Side-chain recognition between a minibinder and an ArsR/SmtB transcription factor

The starting design is a 69-residue minibinder that lays two helices against an ArsR/SmtB family transcription factor from Photobacterium.

Target sequence: MNTEQATTLFDSLSSGVRLDAWRLLVKAGFEGKVAGEMAREMDIAPNALSFHLKAMLHAGLVSVEQQGRFQRYRANIPVMMDLIAYLTENCCAGETDTECHPDKLSACCPDNRSKRN

Starting binder sequence: MDADEIAQELIEILEEFFDEQWRQMEERAKEAGADEAAMEELERMRKAKLKNMKRQVEEIMRAIKARRQ

Structure prediction before any mutation:
Amino acid sequence: MNTEQATTLFDSLSSGVRLDAWRLLVKAGFEGKVAGEMAREMDIAPNALSFHLKAMLHAGLVSVEQQGRFQRYRANIPVMMDLIAYLTENCCAGETDTECHPDKLSACCPDNRSKRN
Amino acid sequence: MDADEIAQELIEILEEFFDEQWRQMEERAKEAGADEAAMEELERMRKAKLKNMKRQVEEIMRAIKARRQ
Repeated sequence: MNTEQATTLFDSLSSGVRLDAWRLLVKAGFEGKVAGEMAREMDIAPNALSFHLKAMLHAGLVSVEQQGRFQRYRANIPVMMDLIAYLTENCCAGETDTECHPDKLSACCPDNRSKRN
Repeated sequence: MDADEIAQELIEILEEFFDEQWRQMEERAKEAGADEAAMEELERMRKAKLKNMKRQVEEIMRAIKARRQ
């Protein structure tokens, strides 16, 4: 995962509706949730939710499975794990410790972060 | 919702998921015989990674908000 990919995911989540939908799906785990069920829980029109779920599907945040007339959505856990790995790579950035120098600590301070030491 | 509220919600979702993954890794480390010093080092790493994650989310969301202005 790179900065452009992470920005695309966050851009898709920069909507109250999409963020609420994503939270529901992350919380639902492997089971996911049927789109109609989500619309009722979120108290929004099914067509409005469908528009947002399709955008999230395109961004790679979720997957969809057709179950007869129903569409079941799931959070894309592999993408979520990749996103967290990307966001946590610069583990020294928040420390007050000056020992995280670009020249000697690559395991904790990626090169792009260590250059701002 | 404004960008600051969205950033906070994202941080909450990601932190909960990160902490669960970290907890599972700590359990595996204990089973493999990690001593108290190793567990303390893991905790320092968790705090640093979480702090960096929160900063990164805030930076990305701020950049997105600036682009949409």

All interfaces here are modelled, and their effects on binding are predicted rather than measured. Residues belong to the binder unless assigned to the target.

On helix 1, L10, I13 and L14 cover a largely nonpolar surface around target F10, L19 and W22, while F17 reaches target I77, M80, M81 and I84. Helix 2 runs past target L87 and T88 and gathers V57, I60, M61 and I64 around target F10. Salt bridges join E9 and E12 to target R23, and R68 to target D11. This design is the first baseline, and each mutant is made from the baseline of the moment.

1. The K49G+N52R mutant should bind the target less avidly than the baseline. Glycine gives up nearly all of the packing of K49 against target T88. R52 leans on that threonine instead, but lacks the asparagine's hydrogen bonds to the backbone of target L87 and N90. Those losses, or glycine's poor helix propensity, may be responsible. Neither substitution is kept.

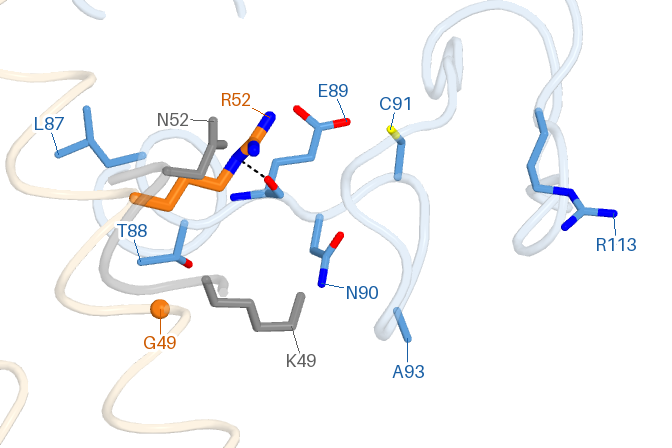
K49G+N52R beside target L87, T88 and N90, with old side chains gray, new ones orange and target residues blue. Here and below, any dashes link polar atoms that lie close in one sampled model; the text follows the consensus of the predictions, so the two can differ.

2. Mutant L10I gives a predicted gain in affinity. Isoleucine stays against target F10 and L13 but leaves target L19, which M1 now meets. Nearby, L14 exchanges target F10 for target L83. Since the side chain changes only in its branching, the benefit probably comes from a better fit among neighbouring nonpolar groups. L10I enters the baseline.

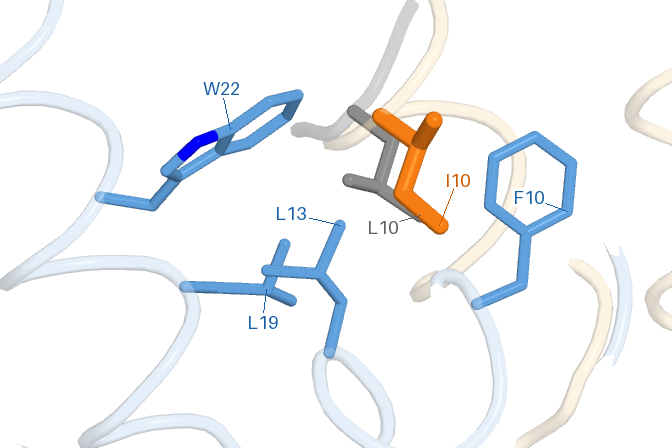
L10I among target F10, L13, L19 and W22.

3. With K49H+I64A+R67Y+R68K in place, predicted binding is far weaker than for the baseline. The mutant cannot be placed reliably on the target, so only the former contacts offer clues. K49 rests on target T88, I64 covers target T7, F10 and D11, R67 grazes target T7, and R68 pairs with target D11. Disturbing the end of helix 2 may remove an anchor, but no single substitution can be blamed. The baseline stands.

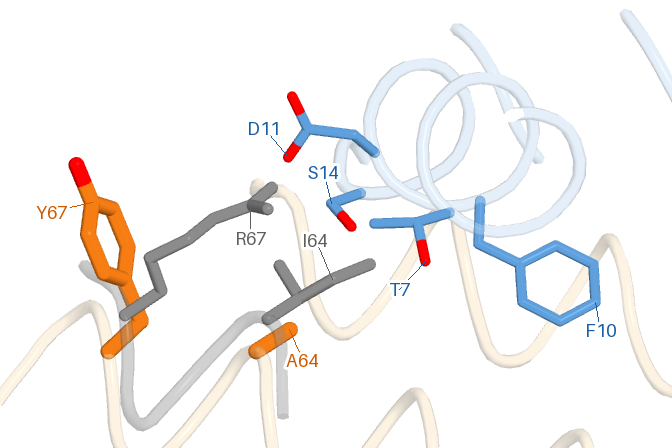
I64A+R67Y, laid onto the earlier design's pose, near target T7, F10 and D11.

4. The F17L+R68N mutant is expected to bind much less strongly. F17 spans target V26, I77, M80, M81 and I84, whereas leucine here reaches only target M80. N68 loses the salt bridge to target D11, and L14 parts from target W22. A short, neutral amide cannot replace an ion pair, which is a plausible cause, although the substitutions are not tested separately. The pair is set aside.

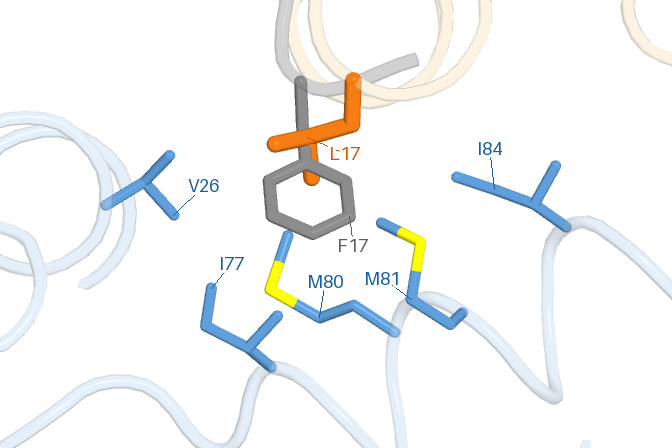
F17L facing target V26, I77, M80, M81 and I84.

5. Per the model, I13T+F17L+N52Q+Q56K probably boosts affinity for the target. T13 still lies against target W22 and V26, and adds a hydrogen bond to target R23, which E9 also engages more fully. The longer amide of Q52 bonds to the backbone of target L87 and E89 rather than L87 and N90, while K56 preserves the contact with target L87. L17 holds target V26, M80 and M81, so an aromatic ring is dispensable here, and suspicion in mutant 4 falls mainly on R68N. The new polar contacts may explain the gain. All four substitutions are carried forward.

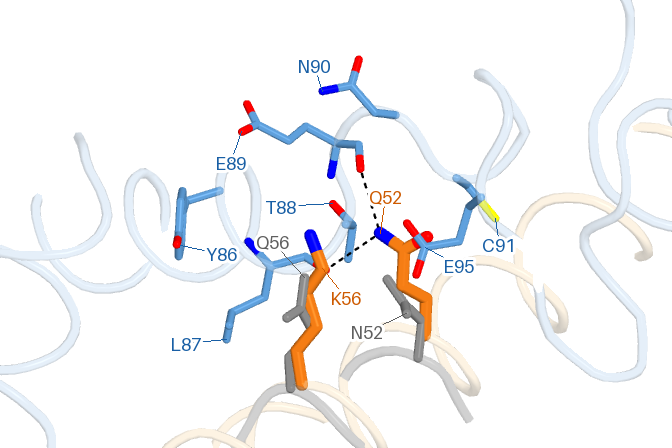
N52Q+Q56K alongside target L87, E89, N90 and C91.

6. Scoring of L14Y+Q21E places its predicted affinity far below the baseline. L14 normally sits among target W22, L83 and I84, with Q21 against target M81. No dependable bound arrangement emerges for the mutant. A bulky phenol or a carboxylate may be hard to accommodate on this nonpolar surface, but that is conjecture. Both are discarded.

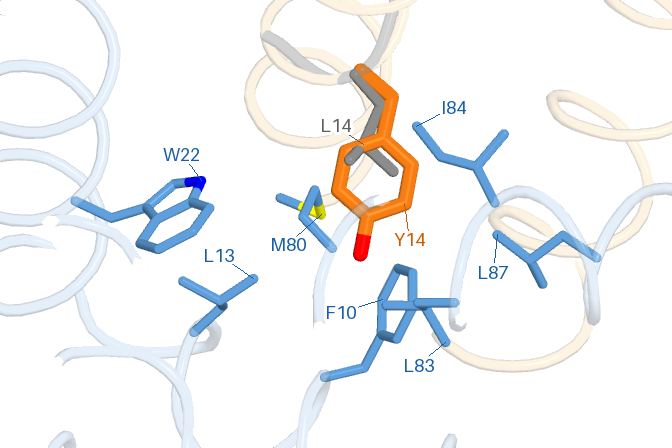
L14Y with target W22, M80, L83 and I84.

7. The M45V+M61V mutant should bind the target about as well as the baseline does. V45 lets go of target P110, and V61 only brushes target F10 and S14, where methionine lies firmly against the F10 ring. Neither methionine appears essential when a smaller nonpolar residue takes its place. The baseline is unchanged.

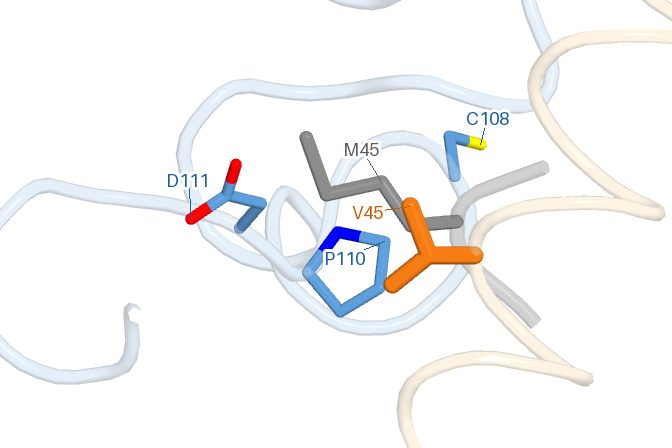
M45V near target C108, P110 and D111.

8. Mutant I6V+R44Q comes out at roughly equal predicted affinity. Valine, one carbon smaller, retains target L19 but not target S14. Q44 drops the arginine's hydrogen bond to the backbone of target S106, while V57 picks up target L87. The lost contacts seem to be either minor or compensated, and the substitutions are not adopted.

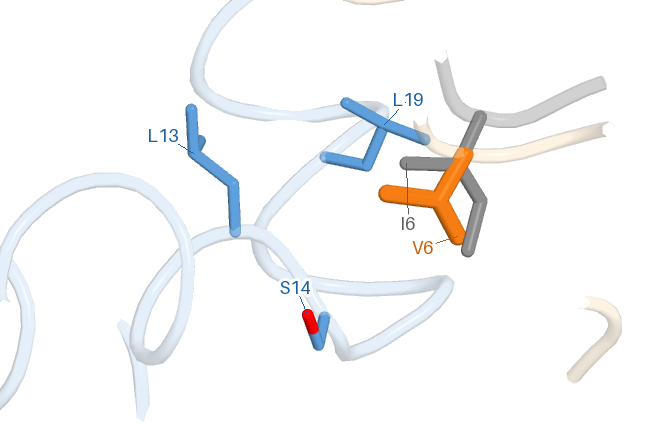
I6V next to target L13, S14 and L19.

9. With E41R in place, computed binding is about the same as for the baseline. Glutamate only skims target K115, and arginine finds no lasting partner. Indifference to a charge reversal suggests that this helix 2 position lies outside the working interface. E41 stays.

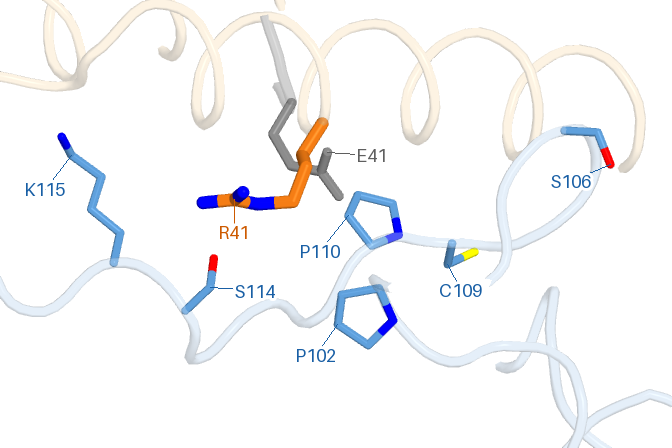
E41R in the vicinity of target P110, S114 and K115.

10. The I6L+E16Q+Q52E+V57I mutant is predicted to bind less strongly. L6 keeps the same partners, position 16 stays clear of the target, and I57 adds target L87 to its contact with target F10. E52 still meets target C91 but loses the hydrogen bonds to the backbone of target L87 and E89. This is the likeliest cost, since a carboxylate cannot donate to backbone carbonyls as an amide can. None of the set is retained.

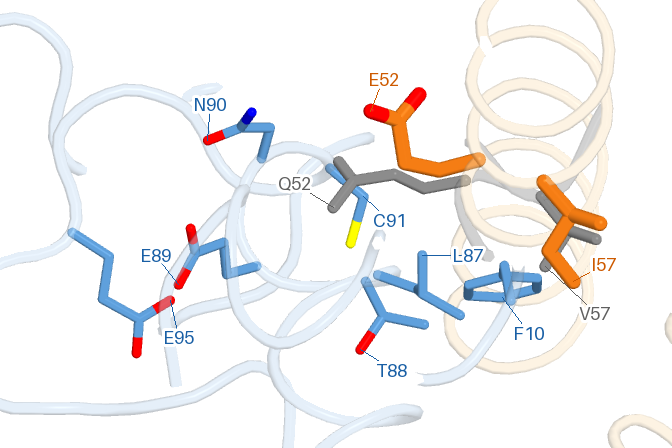
Q52E+V57I with target F10, L87, E89 and C91.

11. Per the model, M1V+M61E probably lowers affinity sharply. V1 loses the methionine's contact with target L19, and E61 abandons target F10 for a hydrogen bond to target S14. Valine at 61 is tolerated in mutant 7 with little packing, so the penalty more plausibly reflects a charge beside the aromatic ring, perhaps with a contribution from position 1. The baseline holds.

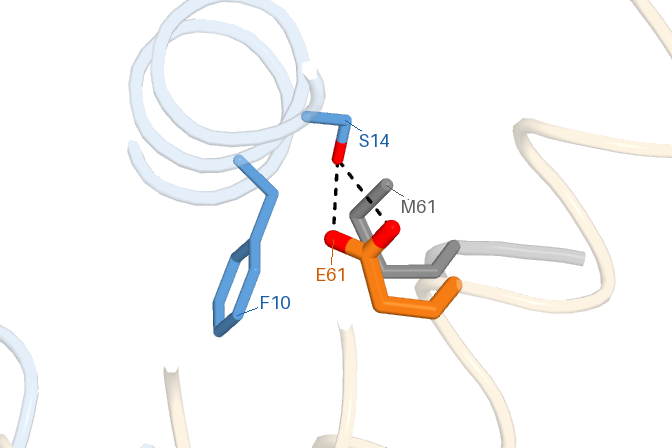
M61E beside target F10 and S14.

12. Scoring of M1R+I60F places its predicted binding above the baseline. Where I60 touches only target F10, phenylalanine spreads across target T3, A6, T7, F10, Y86 and L87, apparently filling a recess between target helices. At the binder's N terminus, R1 trades packing against target L19 for a salt bridge with target D20. Either could supply the gain, and both join the baseline.

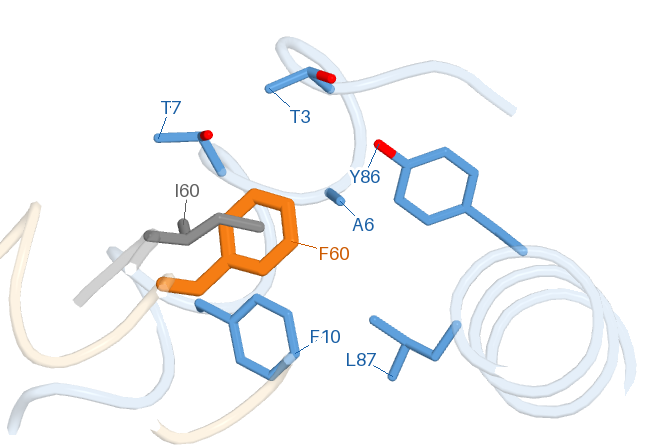
I60F among target T3, A6, T7, F10, Y86 and L87.

13. The I10V+E41S+K49R+M61S mutant should bind far less avidly than the baseline, by the model's estimate. V10 exchanges target L13 for target L19, and S61 scarcely reaches target F10. R49 loses a hydrogen bond to the backbone of target T88, while position 41 remains disengaged. T13 and L14 also slip from target V26 and W22, respectively. Thinner nonpolar packing around target F10 may loosen the wider interface. The mutant is dropped.

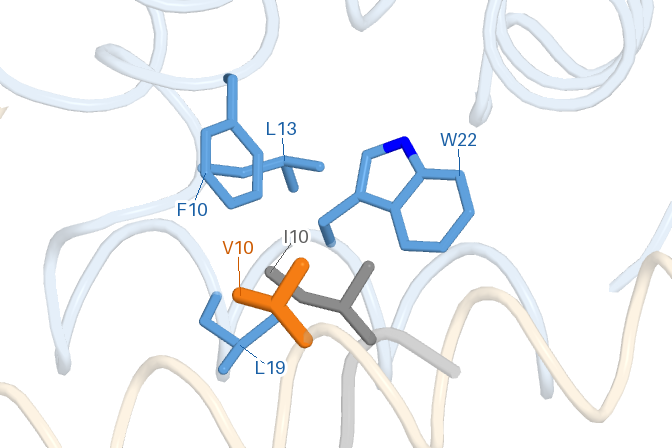
I10V facing target F10, L13, L19 and W22.

14. Mutant E9D+K51W+R55K+F60T shows a predicted loss of affinity. D9 maintains the salt bridge to target R23, and position 55 has no stable partner before or after. T60 keeps only target F10 from the ring's broad footprint, the probable source of the loss. W51 gains target A107, C108 and P110, but this packing near the target's C terminus evidently does not make up the difference. Nothing is carried forward.

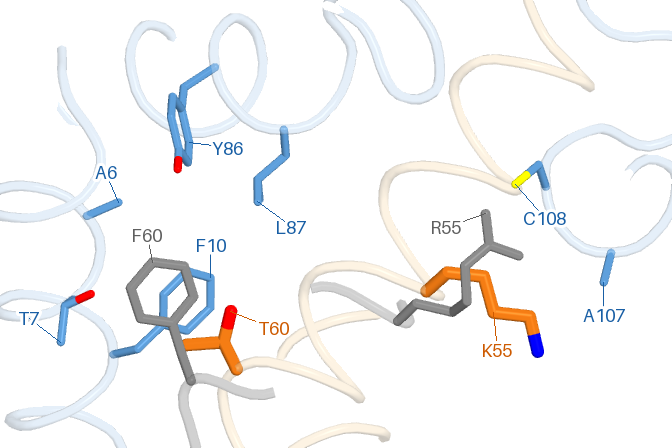
R55K+F60T with target A6, T7, F10, Y86 and L87.

15. With I6L+M53I in place, modelled binding is essentially unchanged. L6 meets target S14 and L19 just as isoleucine does. I53 retains target T88 but withdraws from target I84 and L87, while I10 gains target L19 and L14 gains target F10. Nonpolar contact seems to be redistributed at little cost, and the baseline remains as it is.

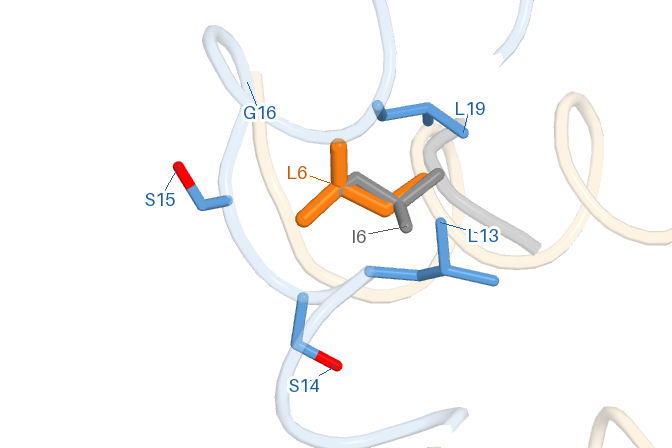
I6L alongside target L13, S14 and L19.

16. The Q21N+E41K mutant is expected to bind about as strongly as the baseline. The shorter amide at 21 still reaches target M81, and K41 makes no persistent contact, consistent with mutant 9. L14 and L17 lose target L83 and M81, respectively, without evident penalty. Neither substitution is taken up.

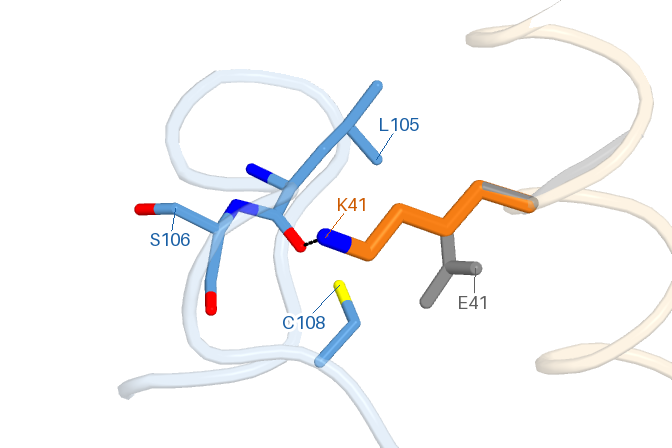
E41K, with the old binder laid onto the new pose, near target L105, S106 and C108.

17. Per the model, R1E+I10L+F18R+K56R probably lowers affinity greatly. E1 forfeits the salt bridge to target D20, and R18 brings a charge against nonpolar target I84 in place of a ring. L10 regains target L19, reversing the favorable substitution of mutant 2. L14 loses target W22 and L83, and L17 loses target V26. A new hydrogen bond from R56 to the backbone of target Y86 apparently cannot offset this disruption along helix 1. The baseline is retained.

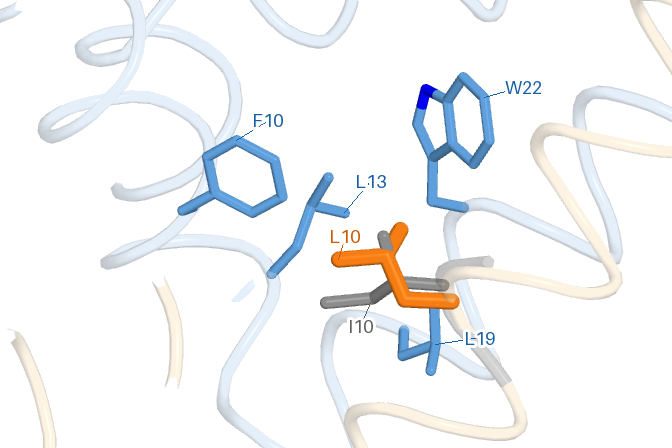
I10L amid target F10, L13, L19 and W22.

The best design overall is mutant 12, which carries M1R+L10I+I13T+F17L+N52Q+Q56K+I60F. Its interface is modelled with confidence, and it is predicted to bind far better than the starting design.

Final binder sequence: RDADEIAQEIIETLEELFDEQWRQMEERAKEAGADEAAMEELERMRKAKLKQMKRKVEEFMRAIKARRQ

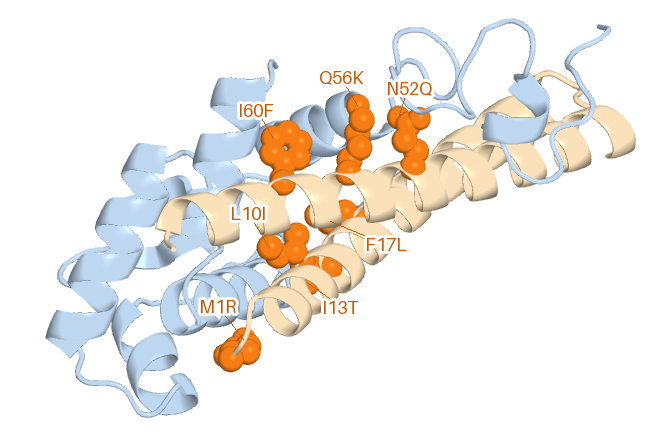
The whole final complex, with the target pale blue, the binder pale orange and side chains that differ from the start as orange spheres.

The predictions favor a binder with a well-fitted nonpolar centre. Isoleucine at 10 suits target F10 and L13, and is the only improvement isolated in a single substitution. The combined mutants point to phenylalanine at 60, reaching from target F10 to target Y86 and L87, and to leucine at 14 against target W22 and I84. Nonpolar residues at 17, 18, 61 and 64 complete this surface, with some latitude in size at 17 and 61.

Around that centre, the predictions favor matched polar groups: arginines at 1 and 68 for target D20 and D11, acidic residues at 9 and 12 with threonine at 13 near target R23, and an amide at 52 for the backbone around target L87. Position 41 tolerates either charge, and the substitutions tried at 6, 44, 45 and 53 offer little. The changes to avoid, judging from mutants with several substitutions, are charge at 18 or 61, tyrosine at 14, small residues at 60 or 64, and loss of the amide at 52 or the arginine at 68.